User: What surface does this minibinder cover on its target, 5-formyltetrahydrofolate cyclo-ligase from Deinococcus?

Target: MHSMPSLGSAKHDWRKWARSTRKATPDVSEDVIQHLAQWIYDQDIQHVLTYKAFGTEISLERLPKLLPEVSFYVPKAETEPEPHMTIHRWETATQRHPLGMLQPPPGTPEEDPLVLQLVLIPGLAFDQQGYRLGYGMGHYDRFLLSLARDCRLVGVTSDALLVSKLPHEEHDVPVQWIVTEYGLTGTNSGF

Starting binder, 64 residues: MARLNVTLSPEGEKIIKKFQKNYEEFEGKKISLSEAVVEYIKSSKENGLYVDEKEILEELVVPR

Expert: It covers a basic helical face (His12, Arg15, Arg19, Lys23), a largely nonpolar stretch from His97 to Met101, and loops carrying Phe54 and Tyr135. All structures and outcomes here are computed predictions, untested by experiment.

User: Suppose the binder takes Y23K/E55Y. Tyr23 rests on target Pro98, while Glu55 hydrogen-bonds to target His12 and forms salt bridges with Arg15 and Arg19. Is that a predicted upgrade?

Expert: No, a downgrade. Lys23 still reaches Pro98, but Tyr55 only leans on Arg19, and the binder's loop loses its backbone bonds to Arg19 and Tyr135, gaining one to Gly136. Losing the charge pairs probably hurts, though neither mutation is isolated.

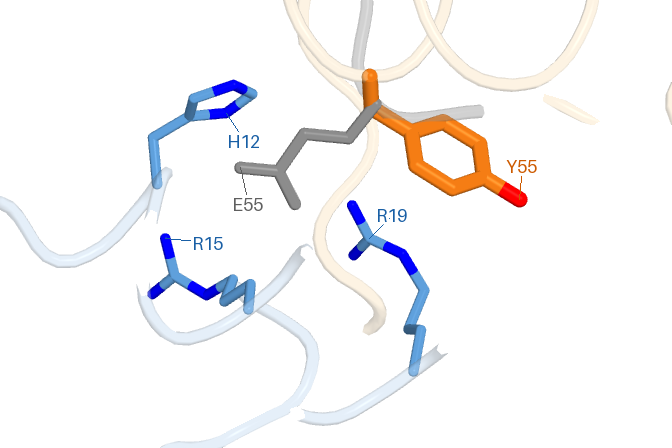
E55Y beside target His12, Arg15 and Arg19, with the old side chain gray, the new one orange and target residues blue. The close-ups each come from a single predicted structure, whose polar contacts are dashed; a bond that most other predictions lack is treated as absent in the text.

User: Binder Asn22 hydrogen-bonds to the backbone of target Pro98, and Glu58 to target His12. I need something at least as good as the running best. Does N22D/E58W clear that bar?

Expert: No, it is predicted to fall far short. The variant has no reliable placement, so its contacts are unknown. Aspartate cannot donate a hydrogen bond as asparagine does, and tryptophan is bulky; either could matter.

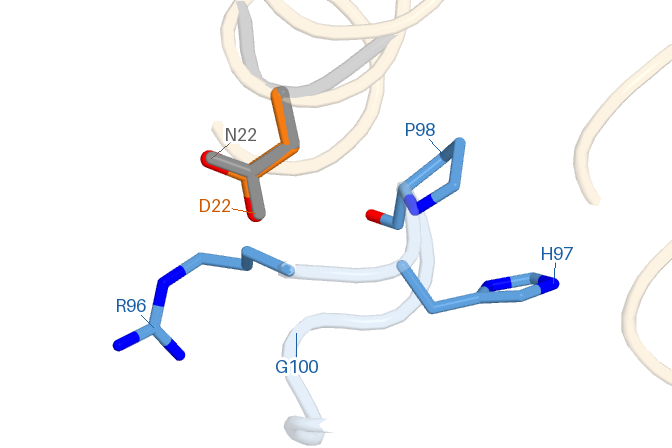
N22D laid onto the earlier design's pose, near target Arg96, His97, Pro98 and Gly100.

User: Does E46D/K54R reduce affinity? Binder Glu46 touches target Thr79, and Lys54 grazes target His12.

Expert: No, predicted affinity seems steady. Asp46 still meets Thr79, and Arg54 lies against His12. Both retain their charge, which may explain the tolerance. The starting design remains the running best.

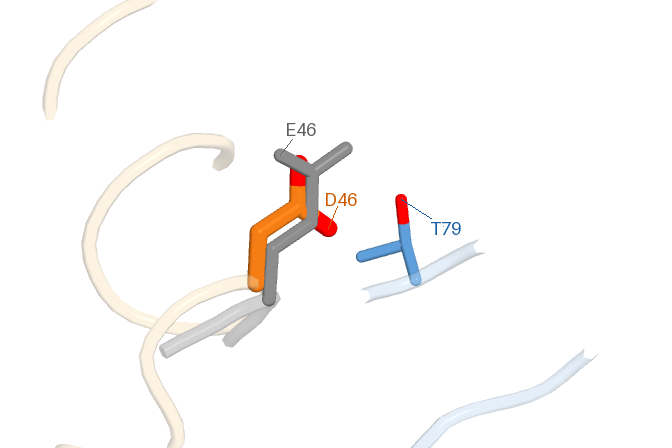
E46D beside target Thr79.

User: What does V37L/E59D do to affinity? Binder Val37 has no lasting target contact; Glu59 touches target Arg19 and pairs with Lys23.

Expert: It leaves predicted affinity about the same, so neither mutation is kept. Leu37 also lacks lasting contact, while Asp59 forms salt bridges with both Arg19 and Lys23. A shorter acid apparently serves here.

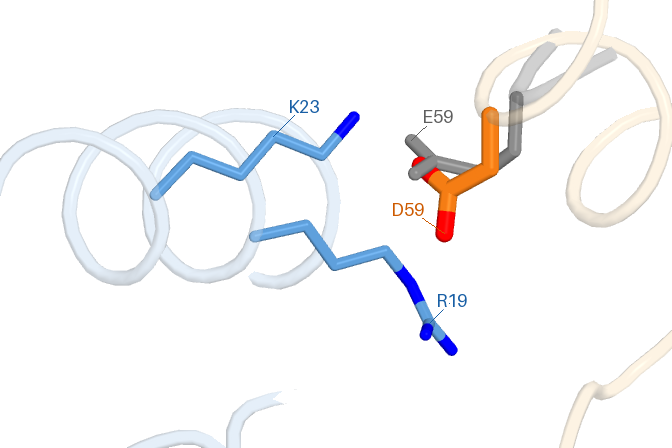
E59D beside target Arg19 and Lys23.

User: Tell me if E46M/E59N compromises binding. It replaces the binder's acids at target Thr79 and Lys23.

Expert: Yes, predicted binding is compromised. Met46 keeps the Thr79 contact and binder Leu49 gains target Leu99, but Asn59 only brushes Lys23. Since similarly sized aspartate is tolerated, the missing charge is a likely cause, though Met46 may contribute.

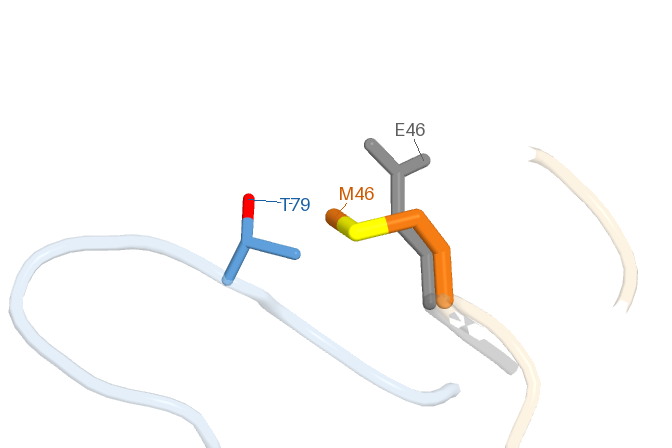
E46M beside target Thr79.

User: Binder Tyr50, in the loop, lies against target Arg19. Would Y50F be an upgrade?

Expert: No, more of a wash in the prediction, and it is not kept. Phe50 retains that contact, although binder Leu49 loses its backbone bond to Arg19. The hydroxyl seems dispensable.

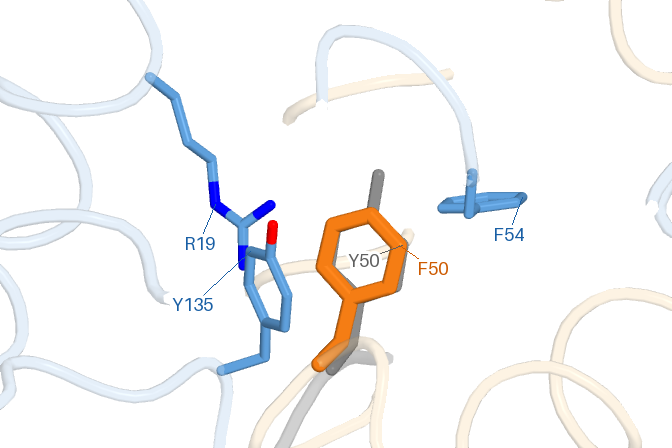
Y50F with target Arg19, Phe54 and Tyr135.

User: Binder Val51 touches target Arg15 and bonds backbone to backbone with Tyr135, while Glu58 bonds to target His12. Does V51M/E58K at least match the running best?

Expert: No, it is predicted to fall short. Met51 meets Gly136 in place of both former partners, Lys58 hardly reaches His12, and binder Glu55 loses its His12 bond and Arg19 salt bridge. A long side chain may displace the loop, and lysine may suit this basic face poorly.

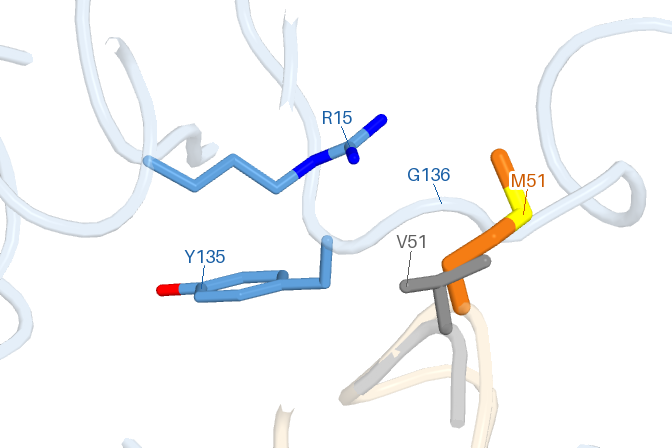
V51M with target Arg15, Tyr135 and Gly136.

User: Does F19I/E58G lower affinity? Binder Phe19 covers target Pro98 and Leu99, and Glu58 has that His12 bond.

Expert: Yes, predicted affinity drops sharply, with no dependable pose to inspect. Isoleucine offers less nonpolar surface, while glycine removes the acid and may loosen the third helix. Their effects cannot be separated.

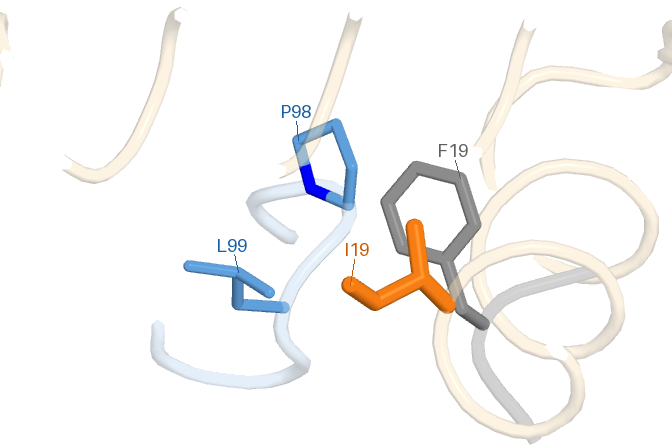
F19I laid out near target Pro98 and Leu99.

User: Binder Glu11 forms a salt bridge with target Lys23, and Phe26 touches target Gln95 and Pro98. How does E11K/F26L affect affinity?

Expert: The prediction hardly moves, so the running best stands. Leu26 keeps both contacts. Lys11 puts like charges together near Lys23, and binder Glu59 loses its packing against Arg19, which suggests these two interactions contribute little.

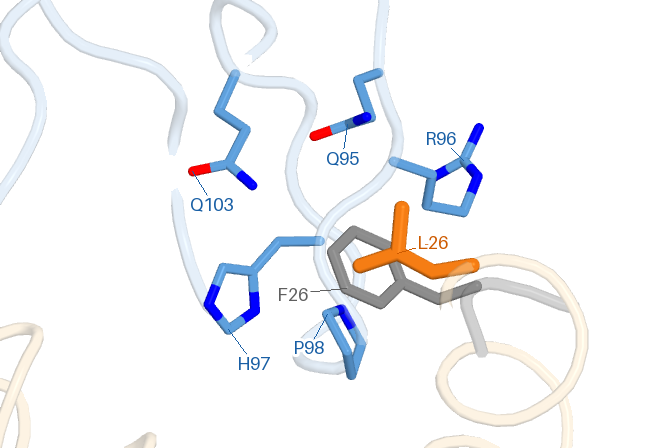
F26L with target Gln95, Arg96, His97, Pro98 and Gln103.

User: Binder Leu49 touches target Phe54, and its backbone bonds to target Arg19. Does L49Y compromise binding?

Expert: It doesn't; it strengthens predicted binding and becomes the running best. Tyr49 keeps both interactions and adds target Leu99, Met101 and Tyr135. Binder Tyr50 gains Phe54, while Asn47 loses Met101. The larger ring probably fills nonpolar space that leucine leaves open.

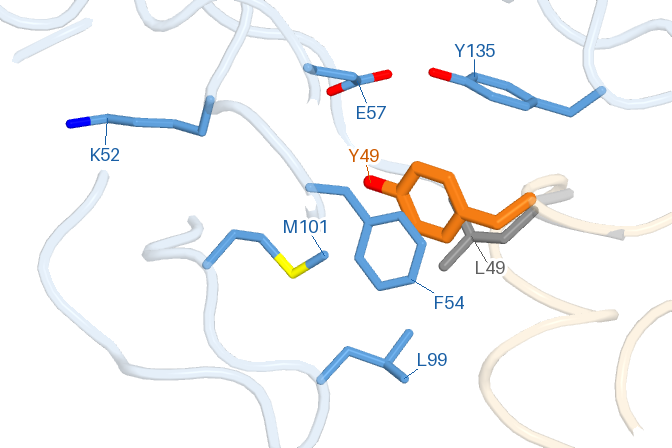
L49Y among target Lys52, Phe54, Glu57, Leu99, Met101 and Tyr135.

User: Suppose Y50M/E55L goes on top. Binder Tyr50 touches target Arg19 and Phe54; Glu55 engages His12, Arg15 and Arg19. Is that an upgrade?

Expert: No, a large predicted downgrade. Met50 keeps only Arg19. Leu55 touches His12, Arg15, Lys16 and Arg19 but cannot form salt bridges. Despite some new contacts elsewhere, binder Tyr49 and Glu58 lose their hydrogen bonds. As with E55Y, packing seems a poor substitute for charge, though the lost ring at position 50 may also count.

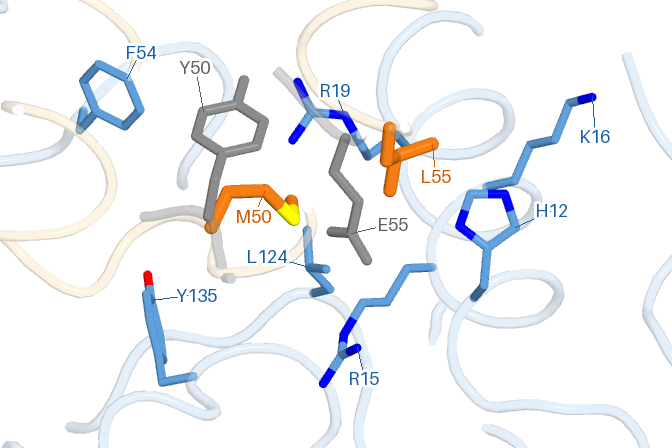
E55L and Y50M with target His12, Arg15, Lys16, Arg19, Phe54, Leu124 and Tyr135.

User: Binder Asn47 hydrogen-bonds to target His97 and touches Leu99, while Tyr49 spans target Phe54, Leu99, Met101 and Tyr135. Is N47L/Y49V at least as good as the running best?

Expert: No, it falls short in the prediction. Leu47 sits against His97 and Leu99 without the hydrogen bond. Val49 retains only Phe54 and the Arg19 backbone bond, and binder Val51 loses its bond to Tyr135. Shrinking position 49 probably empties the space tyrosine fills.

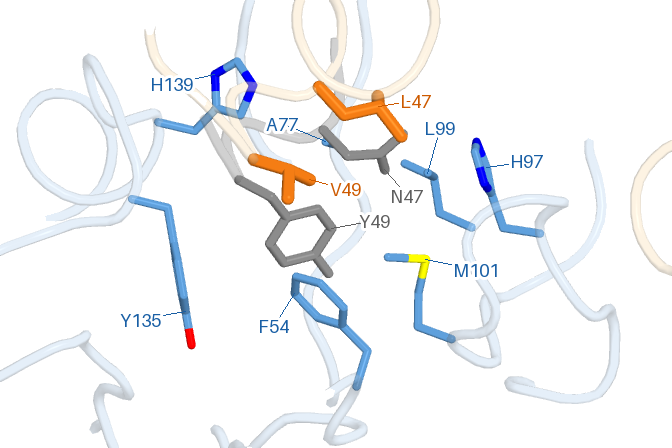
Y49V and N47L with target Phe54, Ala77, His97, Leu99, Met101, Tyr135 and His139.

User: Does Y40F/E59I reduce affinity? Binder Tyr40 touches target Leu99, and Glu59 meets target Arg19 and Lys23.

Expert: Yes, predicted affinity falls steeply. Phe40 still touches Leu99 and Ile59 touches Arg19, but the Lys23 salt bridge and binder Tyr49's backbone bond disappear. This again points to an acid at position 59, without ruling out a role for Tyr40's hydroxyl.

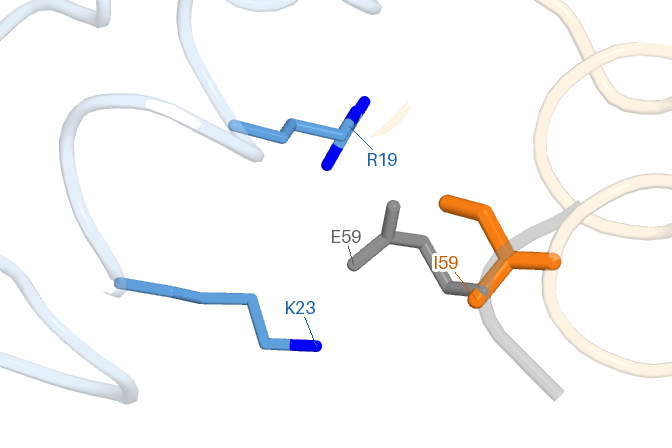
E59I beside target Arg19 and Lys23.

User: What does S43A/V51A do to affinity? Binder Ser43 touches target Leu99; Val51 now touches target Gly136 and keeps its backbone bond with Tyr135.

Expert: It raises predicted affinity, and both mutations join the running best. The alanines keep the same partners, so contacts don't explain the gain. Ala43 may stabilize the second helix and suit Leu99, or Ala51 may let the loop settle more easily.

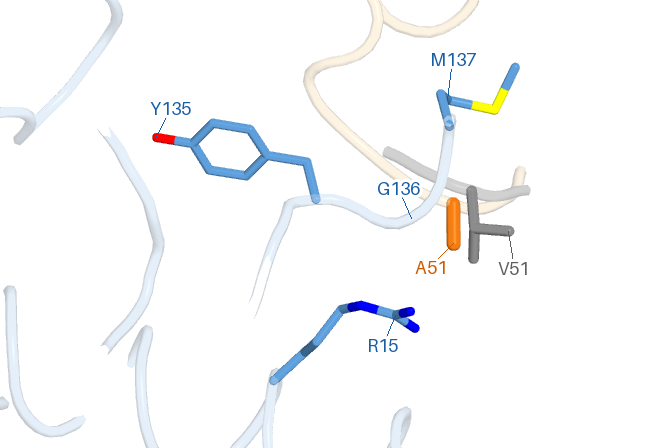
V51A with target Arg15, Tyr135, Gly136 and Met137.

User: Tell me if S44A/N47L compromises binding. Binder Ser44 skims target Leu99, while Asn47 now touches target Ala77 and Leu99 and bonds to His97.

Expert: It doesn't; predicted binding strengthens, and both are kept. Ala44 still skims Leu99, Leu47 nestles against His97 and Leu99, and binder Lys54 gains target His12. Nonpolar packing may outweigh the lost hydrogen bond, or alanine may steady the helix. This suggests Y49V drives the loss in N47L/Y49V, although the backgrounds differ.

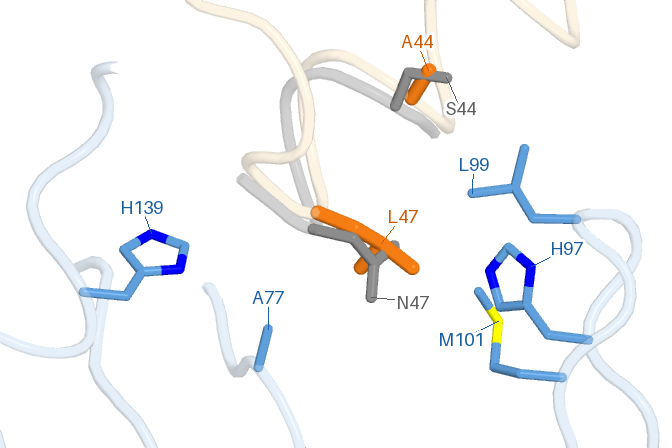
N47L and S44A with target Ala77, His97, Leu99, Met101 and His139.

User: Which design is best overall?

Expert: The one carrying S43A/S44A/N47L/L49Y/V51A, predicted to bind far better than the start, with a confidently modelled interface.

Final binder: MARLNVTLSPEGEKIIKKFQKNYEEFEGKKISLSEAVVEYIKAAKELGYYADEKEILEELVVPR

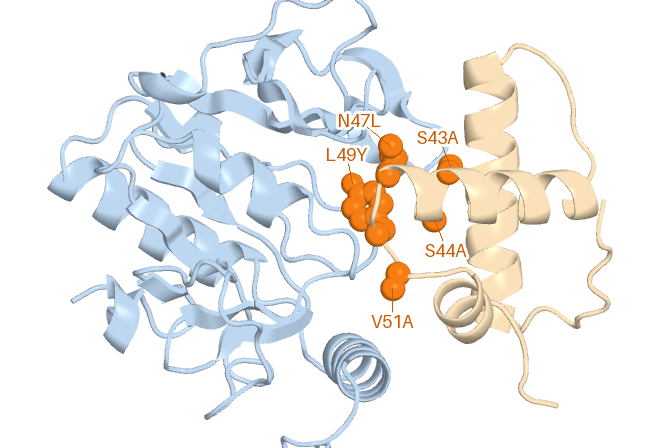
The whole final complex, target pale blue and binder pale orange, with side chains that differ from the start as orange spheres.

User: What does this target want from a binder?

Expert: The predictions favor nonpolar cover for target Pro98 and Leu99, supplied by binder Phe19, Tyr23, Phe26, Tyr40, Ala43 and Leu47, with Asn22 bonding to Pro98's backbone. In the binder's loop, they favor tyrosine at 49, reaching target Phe54, Leu99 and Met101, the only gain traced to a single mutation. Beside it, they favor a ring at 50 and a small residue at 51 that preserves the backbone bond to target Tyr135.

Against the target's basic helix, they favor acids at binder positions 55, 58 and 59, with aspartate acceptable at 59. They disfavor removing those charges, shrinking position 49 or lengthening position 51, though each of these warnings rests on paired mutations.